# Mutating a nanobody against bacterial ornithine acetyltransferase

The target is a bacterial bifunctional ornithine acetyltransferase/N-acetylglutamate synthase.

Target sequence: GATKLISVNVSGAKSISDARKIGKTIVSSNLVKSAIFGEDANFGRIITAIGYSGCEIDPKCTYVQLNQIPVVDKGMAVLFDEQAMSNTLTHEHVTIDVQLGLGNAAATAYGCDLSYDYVRINGSYRT

Starting nanobody (numbered sequentially, not by an antibody scheme): QVQLQESGGGLVQAGGSLRLSCAASGHSLSDYNMGWFRQAPGKEREFVGAIFSVLGIMSYADSVKDRFTISRDNAKNTVYLEMNNLKPEDTAVYYCAAASLDNSRLYRPEEMDYWGQGTQVTVSS

Modelled complex:
């Protein structure tokens, strides 16, 4: 099975430390990874990861894109074509863009999904 | 297990306003994503709007966007639906529902884990 690269670009943070922490929390979230593996446009898992980062967040200033398709705009979940989104999730590279609107700091974090083979084998390796 | 009870329904003239309440007991609302749904006679239950617990991100059906507003009061363990500029087609039984925090498909009734009993809203022309 294919492993997907997950790129998280965080911008508009108050500090580089915050930008890095938010990015890392998203790429490290097993719930986010499993949604990406399942090609599931479940952006709520991204929202949850942002909120659990412990960083200062103003939802009214927050903008989120998944594969360049907006999913949150100024704190509102936005309507998107779920089939078109799922089609973009079949690609080897998945991008998540988070604009916080709180400052000028930015960071990028990288991770990979729980691939089909990884999920199938993972129970055997206990990782 | 969370228990949900809606209130605030009634009869209202077209163009009027109404506020529905959904009081939760047994568990904190902060542990759930919350949704409002409605069901008119002879129709399937349809999505009205939702609020994600962690950041308060909101979502609304296109038919109610800009007229309805969801809010919550964690101290009262209650979520609200403020309905403005009501139309006869808004007539329905309105339901409050709760889902696990890891579920973003709040527009799907089948993804909700707990439901209230419903409250009737009737909008006269």
């Amino acid at each position: 099975g294919a492993t997907k690269l997950i790129s998280v670009n965080v911008s508009g943070a108050k500090s580089i430390s915050d930008a890095r922490k938010i990015g890392k929390t998203i790429v490290s979230s097993n719930l986010v990874k499993s949604a990406i593996f399942g090609e599931d446009a479940n952006f709520g898992r991204i929202i949850t990861a942002i909120g659990y980062s412990g960083c200062e967040i103003d939802p009214k200033c927050t903008y989120v894109q998944l594969n360049q398709i907006p999913v949150v705009d100024k704190g509102m979940a936005v309507l998107f074509d779920e089939q078109a989104m799922s089609n973009t999730l079949t690609h080897e590279h998945v991008t998540i863009d988070v604009q916080l609107g709180l400052g000028n700091a930015a960071a990028t974090a990288y991770g990979c999904d729980l691939s089909y083979d990884y999920v199938r084998i993972n129970g055997s390796y206990r990782t | 297990q969370v228990q949900l009870q809606e209130s605030g329904g009634g009869l209202v003239q077209a163009g009027g306003s109404l506020r529905l309440s959904c009081a939760a007991s047994g568990h904190s609302l902060s542990d759930y994503n919350m949704g409002w749904f409605r069901q008119a006679p002879g129709k399937e239950r349809e999505f009205v709007g939702a609020i994600f617990s962690v950041l308060g991100i909101m979502s609304y059906a296109d038919s109610v966007k800009d007229r309805f507003t969801i809010s919550r009061d964690n101290a009262k363990n209650t979520v609200y639906l403020e309905m403005n500029n009501l139309k006869p087609e808004d007539t329905a039984v309105y339901y409050c529902a709760a889902a696990s925090l890891d579920n973003s498909r709040l527009y799907r009734p089948e993804e909700m884990d707990y439901w209230g009993q419903g409250t009737q809203v009737t909008v006269s022309s």

All structures and effects on binding described here are computed predictions rather than measurements.

## 1. L55M + S104L

In the binder's CDR2, L55 rests against target I47, I50, G51 and I57. In CDR3, S104 hydrogen-bonds to target N42 and touches G44. This mutant is predicted to bind worse than the start.

M55 trades target I57 for P59 and T62, while L104 keeps only G44. Lost hydrogen bonds or a poorer methionine fit could be responsible.

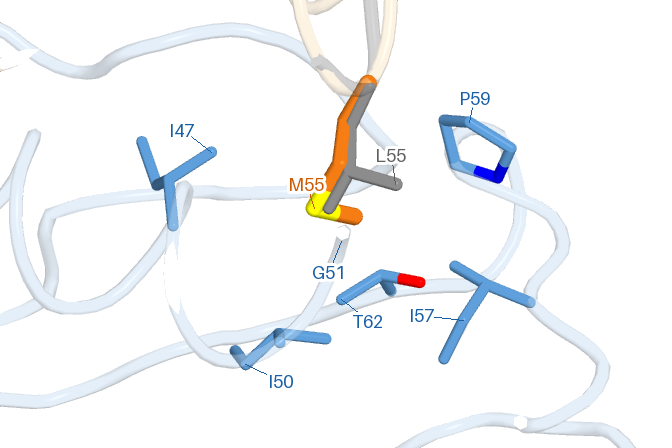
L55M, with the old side chain gray, the new one orange, and target I47, I50, G51, I57, P59 and T62 blue. Throughout, dashed lines are the polar contacts of just the one model drawn; the description keeps to bonds found in a majority of the models.

## 2. Y107H

CDR3 residue Y107 lies against target E82 and hydrogen-bonds to it. Predicted affinity is about unchanged, so the starting design stays. Histidine only grazes E82, suggesting that this bond is dispensable.

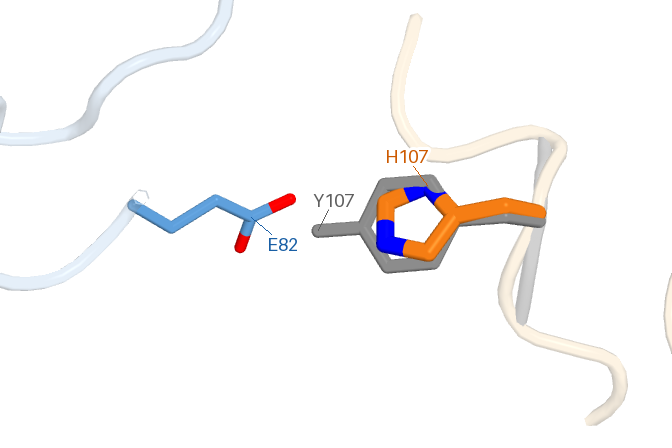
Y107H beside target E82.

## 3. L101W + Y107P

L101 in CDR3 brushes target T48 and Y52, and Y107 bonds to target E82. The modelled interface deteriorates.

W101 just reaches target L31, P107 makes no lasting contact, and binder S104 loses a hydrogen bond to target N42. Tryptophan's bulk or proline's rigid backbone may distort the loop.

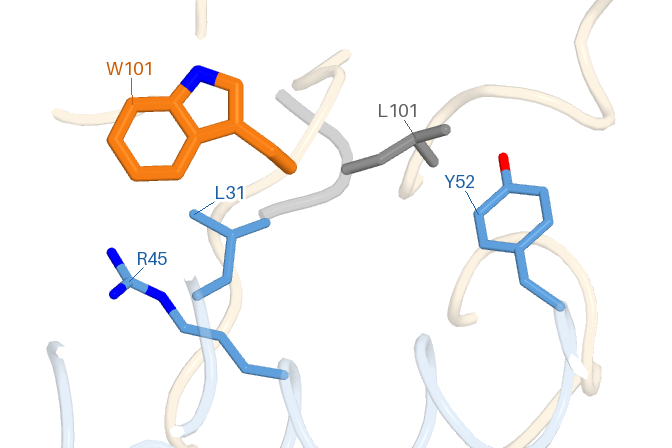
L101W with target L31, R45 and Y52.

## 4. S59G + S104Q

S59 in CDR2 skims target A77, while S104 engages target N42 and G44. The mutant matches the start in silico and is not kept.

G59 remains marginal. Q104 gives up the bonds to target N42 but forms one to T48, which may compensate.

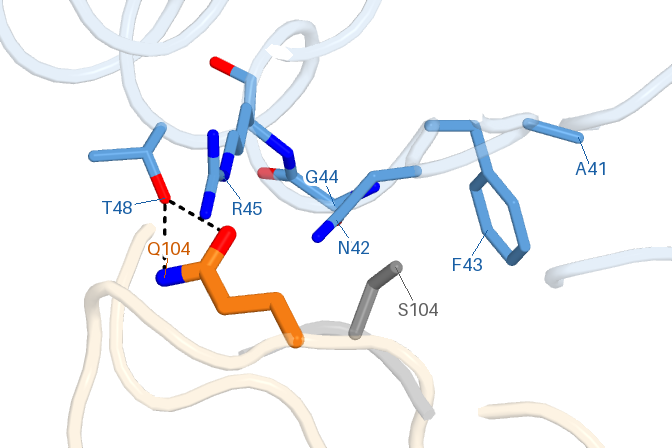
S104Q among target N42, G44 and T48.

## 5. L55N + I57T + Y107F

Binder L55 and I57 share target I47, with the isoleucine also covering target V72, G75, M76 and A77. Y107 bonds to target E82. Predicted affinity decreases sharply.

The binder cannot be placed reliably, so its new contacts are unknown. Putting two polar side chains on a hydrophobic patch is a plausible cause, though no mutation is isolated.

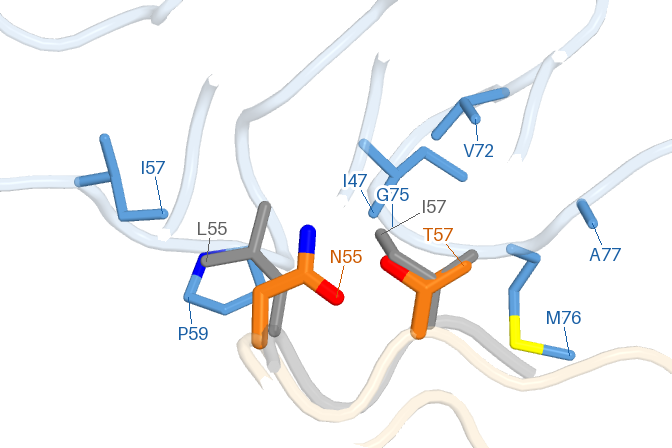
I57T and L55N with target I47, I57, V72, M76 and A77.

## 6. N103D

N103 in CDR3 makes only glancing contact with target N42. The mutation is expected to be neutral and is not adopted. Aspartate is equally peripheral, which probably explains why its charge matters little.

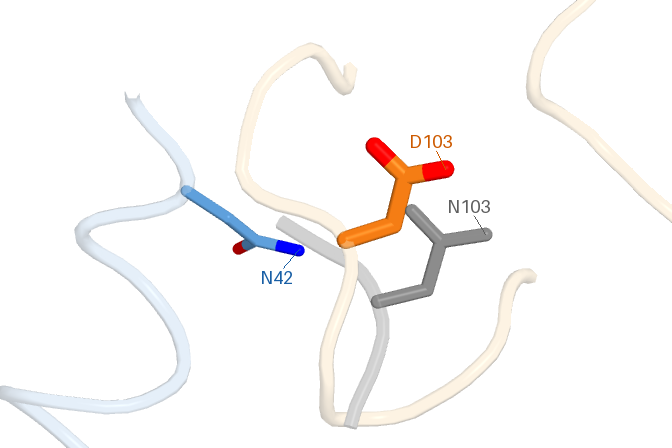
N103D next to target N42.

## 7. L101N

L101 sits at the fringe of target T48 and Y52. The modelled interface holds level, leaving the start as the best design so far. Asparagine lightly touches both, plus target G44, so a hydrophobic side chain seems optional here.

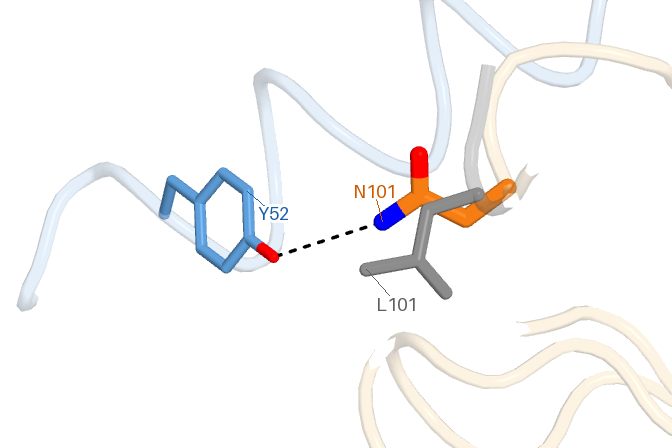
L101N near target Y52.

## 8. D113L

D113, late in CDR3, has no persistent target contact. The mutant outperforms the start in silico and becomes the best design so far.

L113 does not engage the target either. Binder R105 gains packing against target E82, while F52, M58 and D102 each lose a contact. These shifts do not clearly explain the gain, which may come from altered loop conformation.

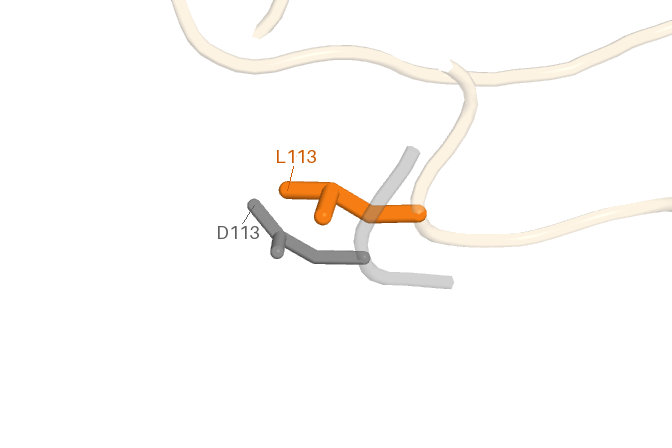
D113L, with no target residue close enough to draw.

## 9. M58L

M58 in CDR2 pairs its backbone with those of target G75 and A77. Predicted affinity stays near that of the D113L design, so methionine remains. Leucine adds contact with target M76 and preserves the backbone hydrogen bonds, which probably matter more.

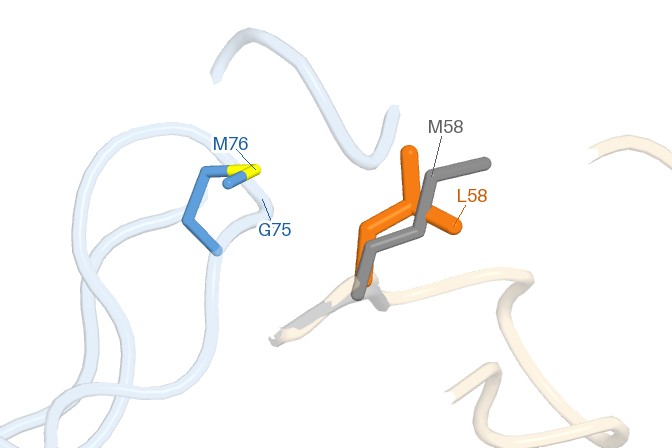
M58L alongside target G75 and M76.

## 10. M34I

M34 in CDR1 lies outside the interface. The mutant is predicted to bind about as well and is set aside. I34 also stays clear of the target, and binder M58 regains target M76 without evident benefit.

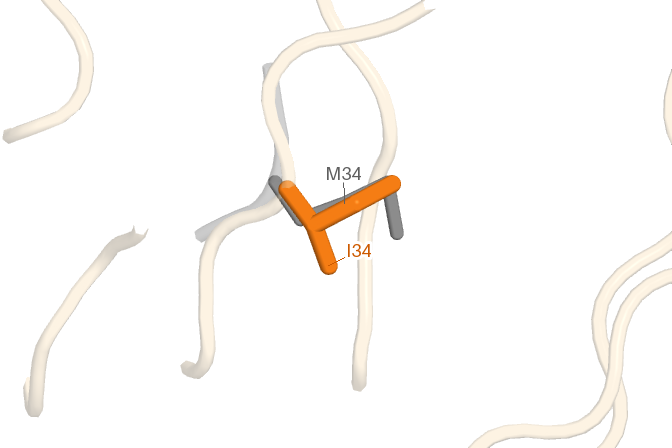
M34I, with no target residue near enough to show.

## 11. L55T + R105H + Y107N

L55 covers the target's I47 patch, R105 forms salt bridges with target D40 and E82, and Y107 meets target L79 and E82. Together, the mutations are expected to hurt.

T55 retains only I47, H105 loses the salt bridges, and N107 disengages. Threonine is smaller than leucine and histidine is mostly uncharged, so reduced hydrophobic coverage and lost charge pairing are both plausible causes.

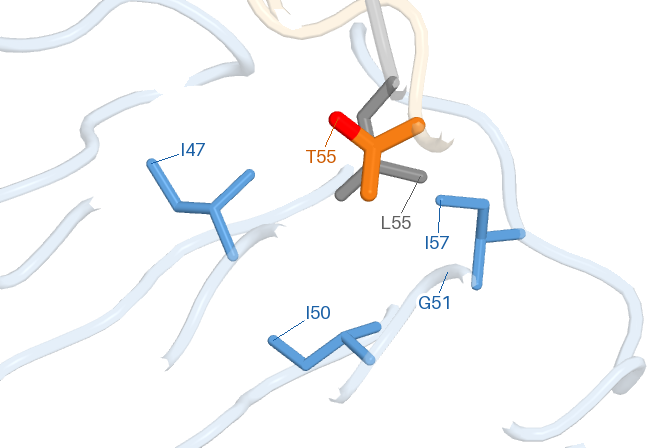
L55T against target I47, I50, G51 and I57.

## 12. V54Y

V54 in CDR2 sits on the target helix at T48, G51 and Y52. The mutant ties with the best design so far in silico, and valine stays. Tyrosine keeps T48 and G51 but loses Y52, so its extra bulk apparently buys nothing.

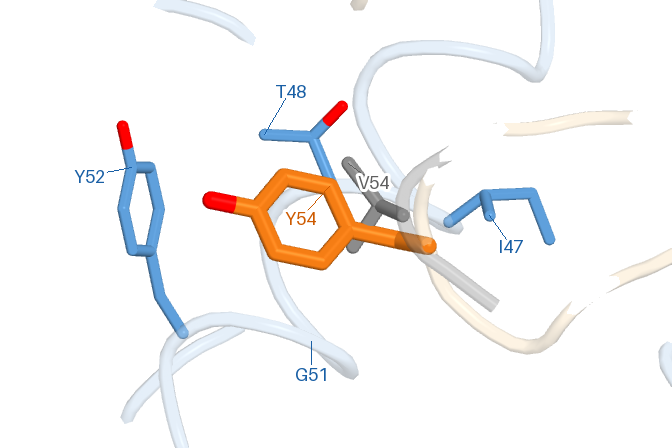
V54Y with target I47, T48, G51 and Y52.

## 13. Y107N

Y107 leans on target L79 and bonds to E82. Predicted affinity hardly moves, and the mutation is not retained.

Asparagine merely brushes L79, again suggesting that tyrosine's contacts are expendable. Mutant 11's decline therefore more likely involves L55T, R105H or both.

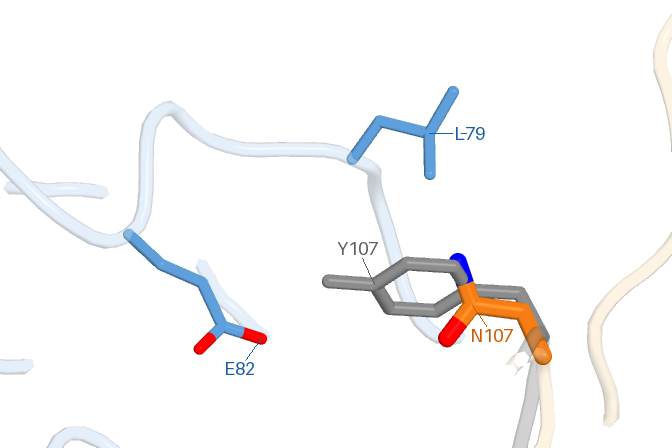
Y107N near target L79 and E82.

## 14. N103E + S104R

N103 grazes target N42, while S104 hydrogen-bonds to target N42 and F43. The modelled interface is no better or worse, so neither mutation is carried forward.

E103 has no stable contact. R104 forms salt bridges with target D40 and E82, but binder R105 loses its bridge to D40. The arginines may simply compete for the same acidic partners.

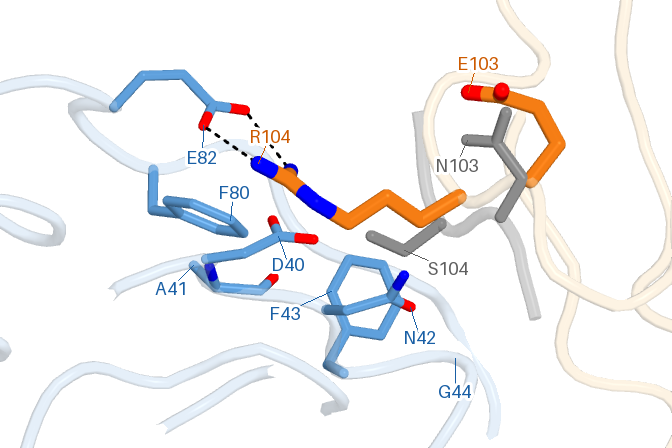
S104R and N103E with target D40, A41, N42, F43 and E82.

## 15. M58L + L101I

M58 bonds through its backbone to target G75 and A77, and L101 skims target G44, T48 and Y52. Predicted affinity increases, and both mutations join D113L.

L58 adds target M76, I101 stays peripheral, and target I47 shifts from binder F52 and L55 to V54. Since M58L alone is neutral, the gain probably needs L101I, by itself or in combination. The contacts offer no clear mechanism.

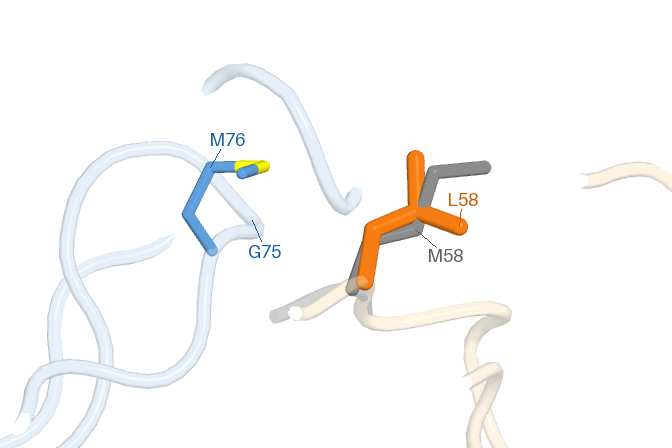
M58L beside target G75 and M76.

## 16. D102W + N103D + Y107R

D102 in CDR3 touches target R45 and makes a backbone hydrogen bond to N42. N103 brushes target N42, and Y107 contacts target L79 and E82. The modelled interface improves, and all three mutations are kept.

W102 spreads across target L31, R45, T48 and Y52, keeping the N42 bond and adding a backbone bond to R45. D103 remains marginal, R107 holds only target L79, and the backbone of binder I101 now bonds to target T48. Burying the broad indole ring is the likeliest explanation, but D102W is not tested alone.

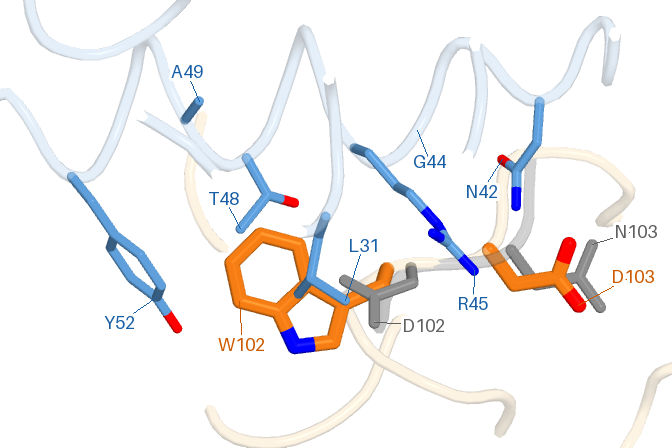
D102W and N103D with target L31, N42, R45, T48 and Y52.

## What the predictions favor

The best design overall carries M58L + L101I + D102W + N103D + Y107R + D113L. It has a confidently modelled interface and is predicted to bind far better than the start.

Final sequence: QVQLQESGGGLVQAGGSLRLSCAASGHSLSDYNMGWFRQAPGKEREFVGAIFSVLGILSYADSVKDRFTISRDNAKNTVYLEMNNLKPEDTAVYYCAAASIWDSRLRRPEEMLYWGQGTQVTVSS

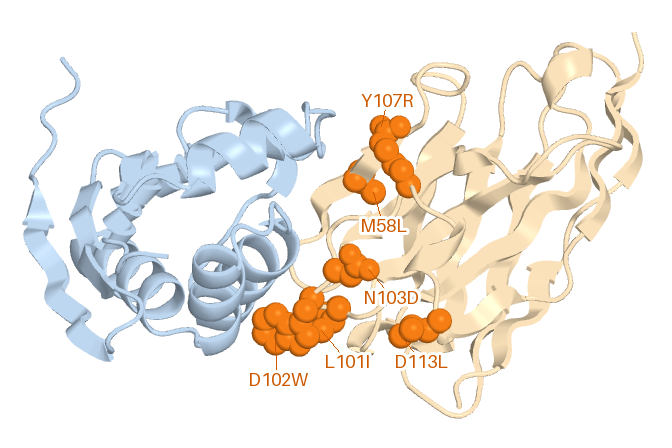
The final complex, with the target pale blue, the binder pale orange and the mutated side chains as orange spheres.

The predictions favor a hydrophobic CDR2. Binder F52, V54, L55 and I57 cover the target's F43–Y52 helix and neighboring residues, while the backbone at 58 pairs with target G75 and A77. L58 and framework Y60 rest on target M76.

In CDR3, the favored arrangement has a large aromatic at 102, a hydrogen-bonding side chain at 104 near target N42, and arginines at 105 and 108 facing the acidic patch of target D40 and E82. Positions 103 and 107 tolerate several substitutions. Leucine at 113, and isoleucine at 101 together with L58, are expected to help, perhaps indirectly.

The changes to avoid, each seen only in combination, are replacing L55, making 57 polar, removing the charge at 105, and pairing tryptophan at 101 with proline at 107.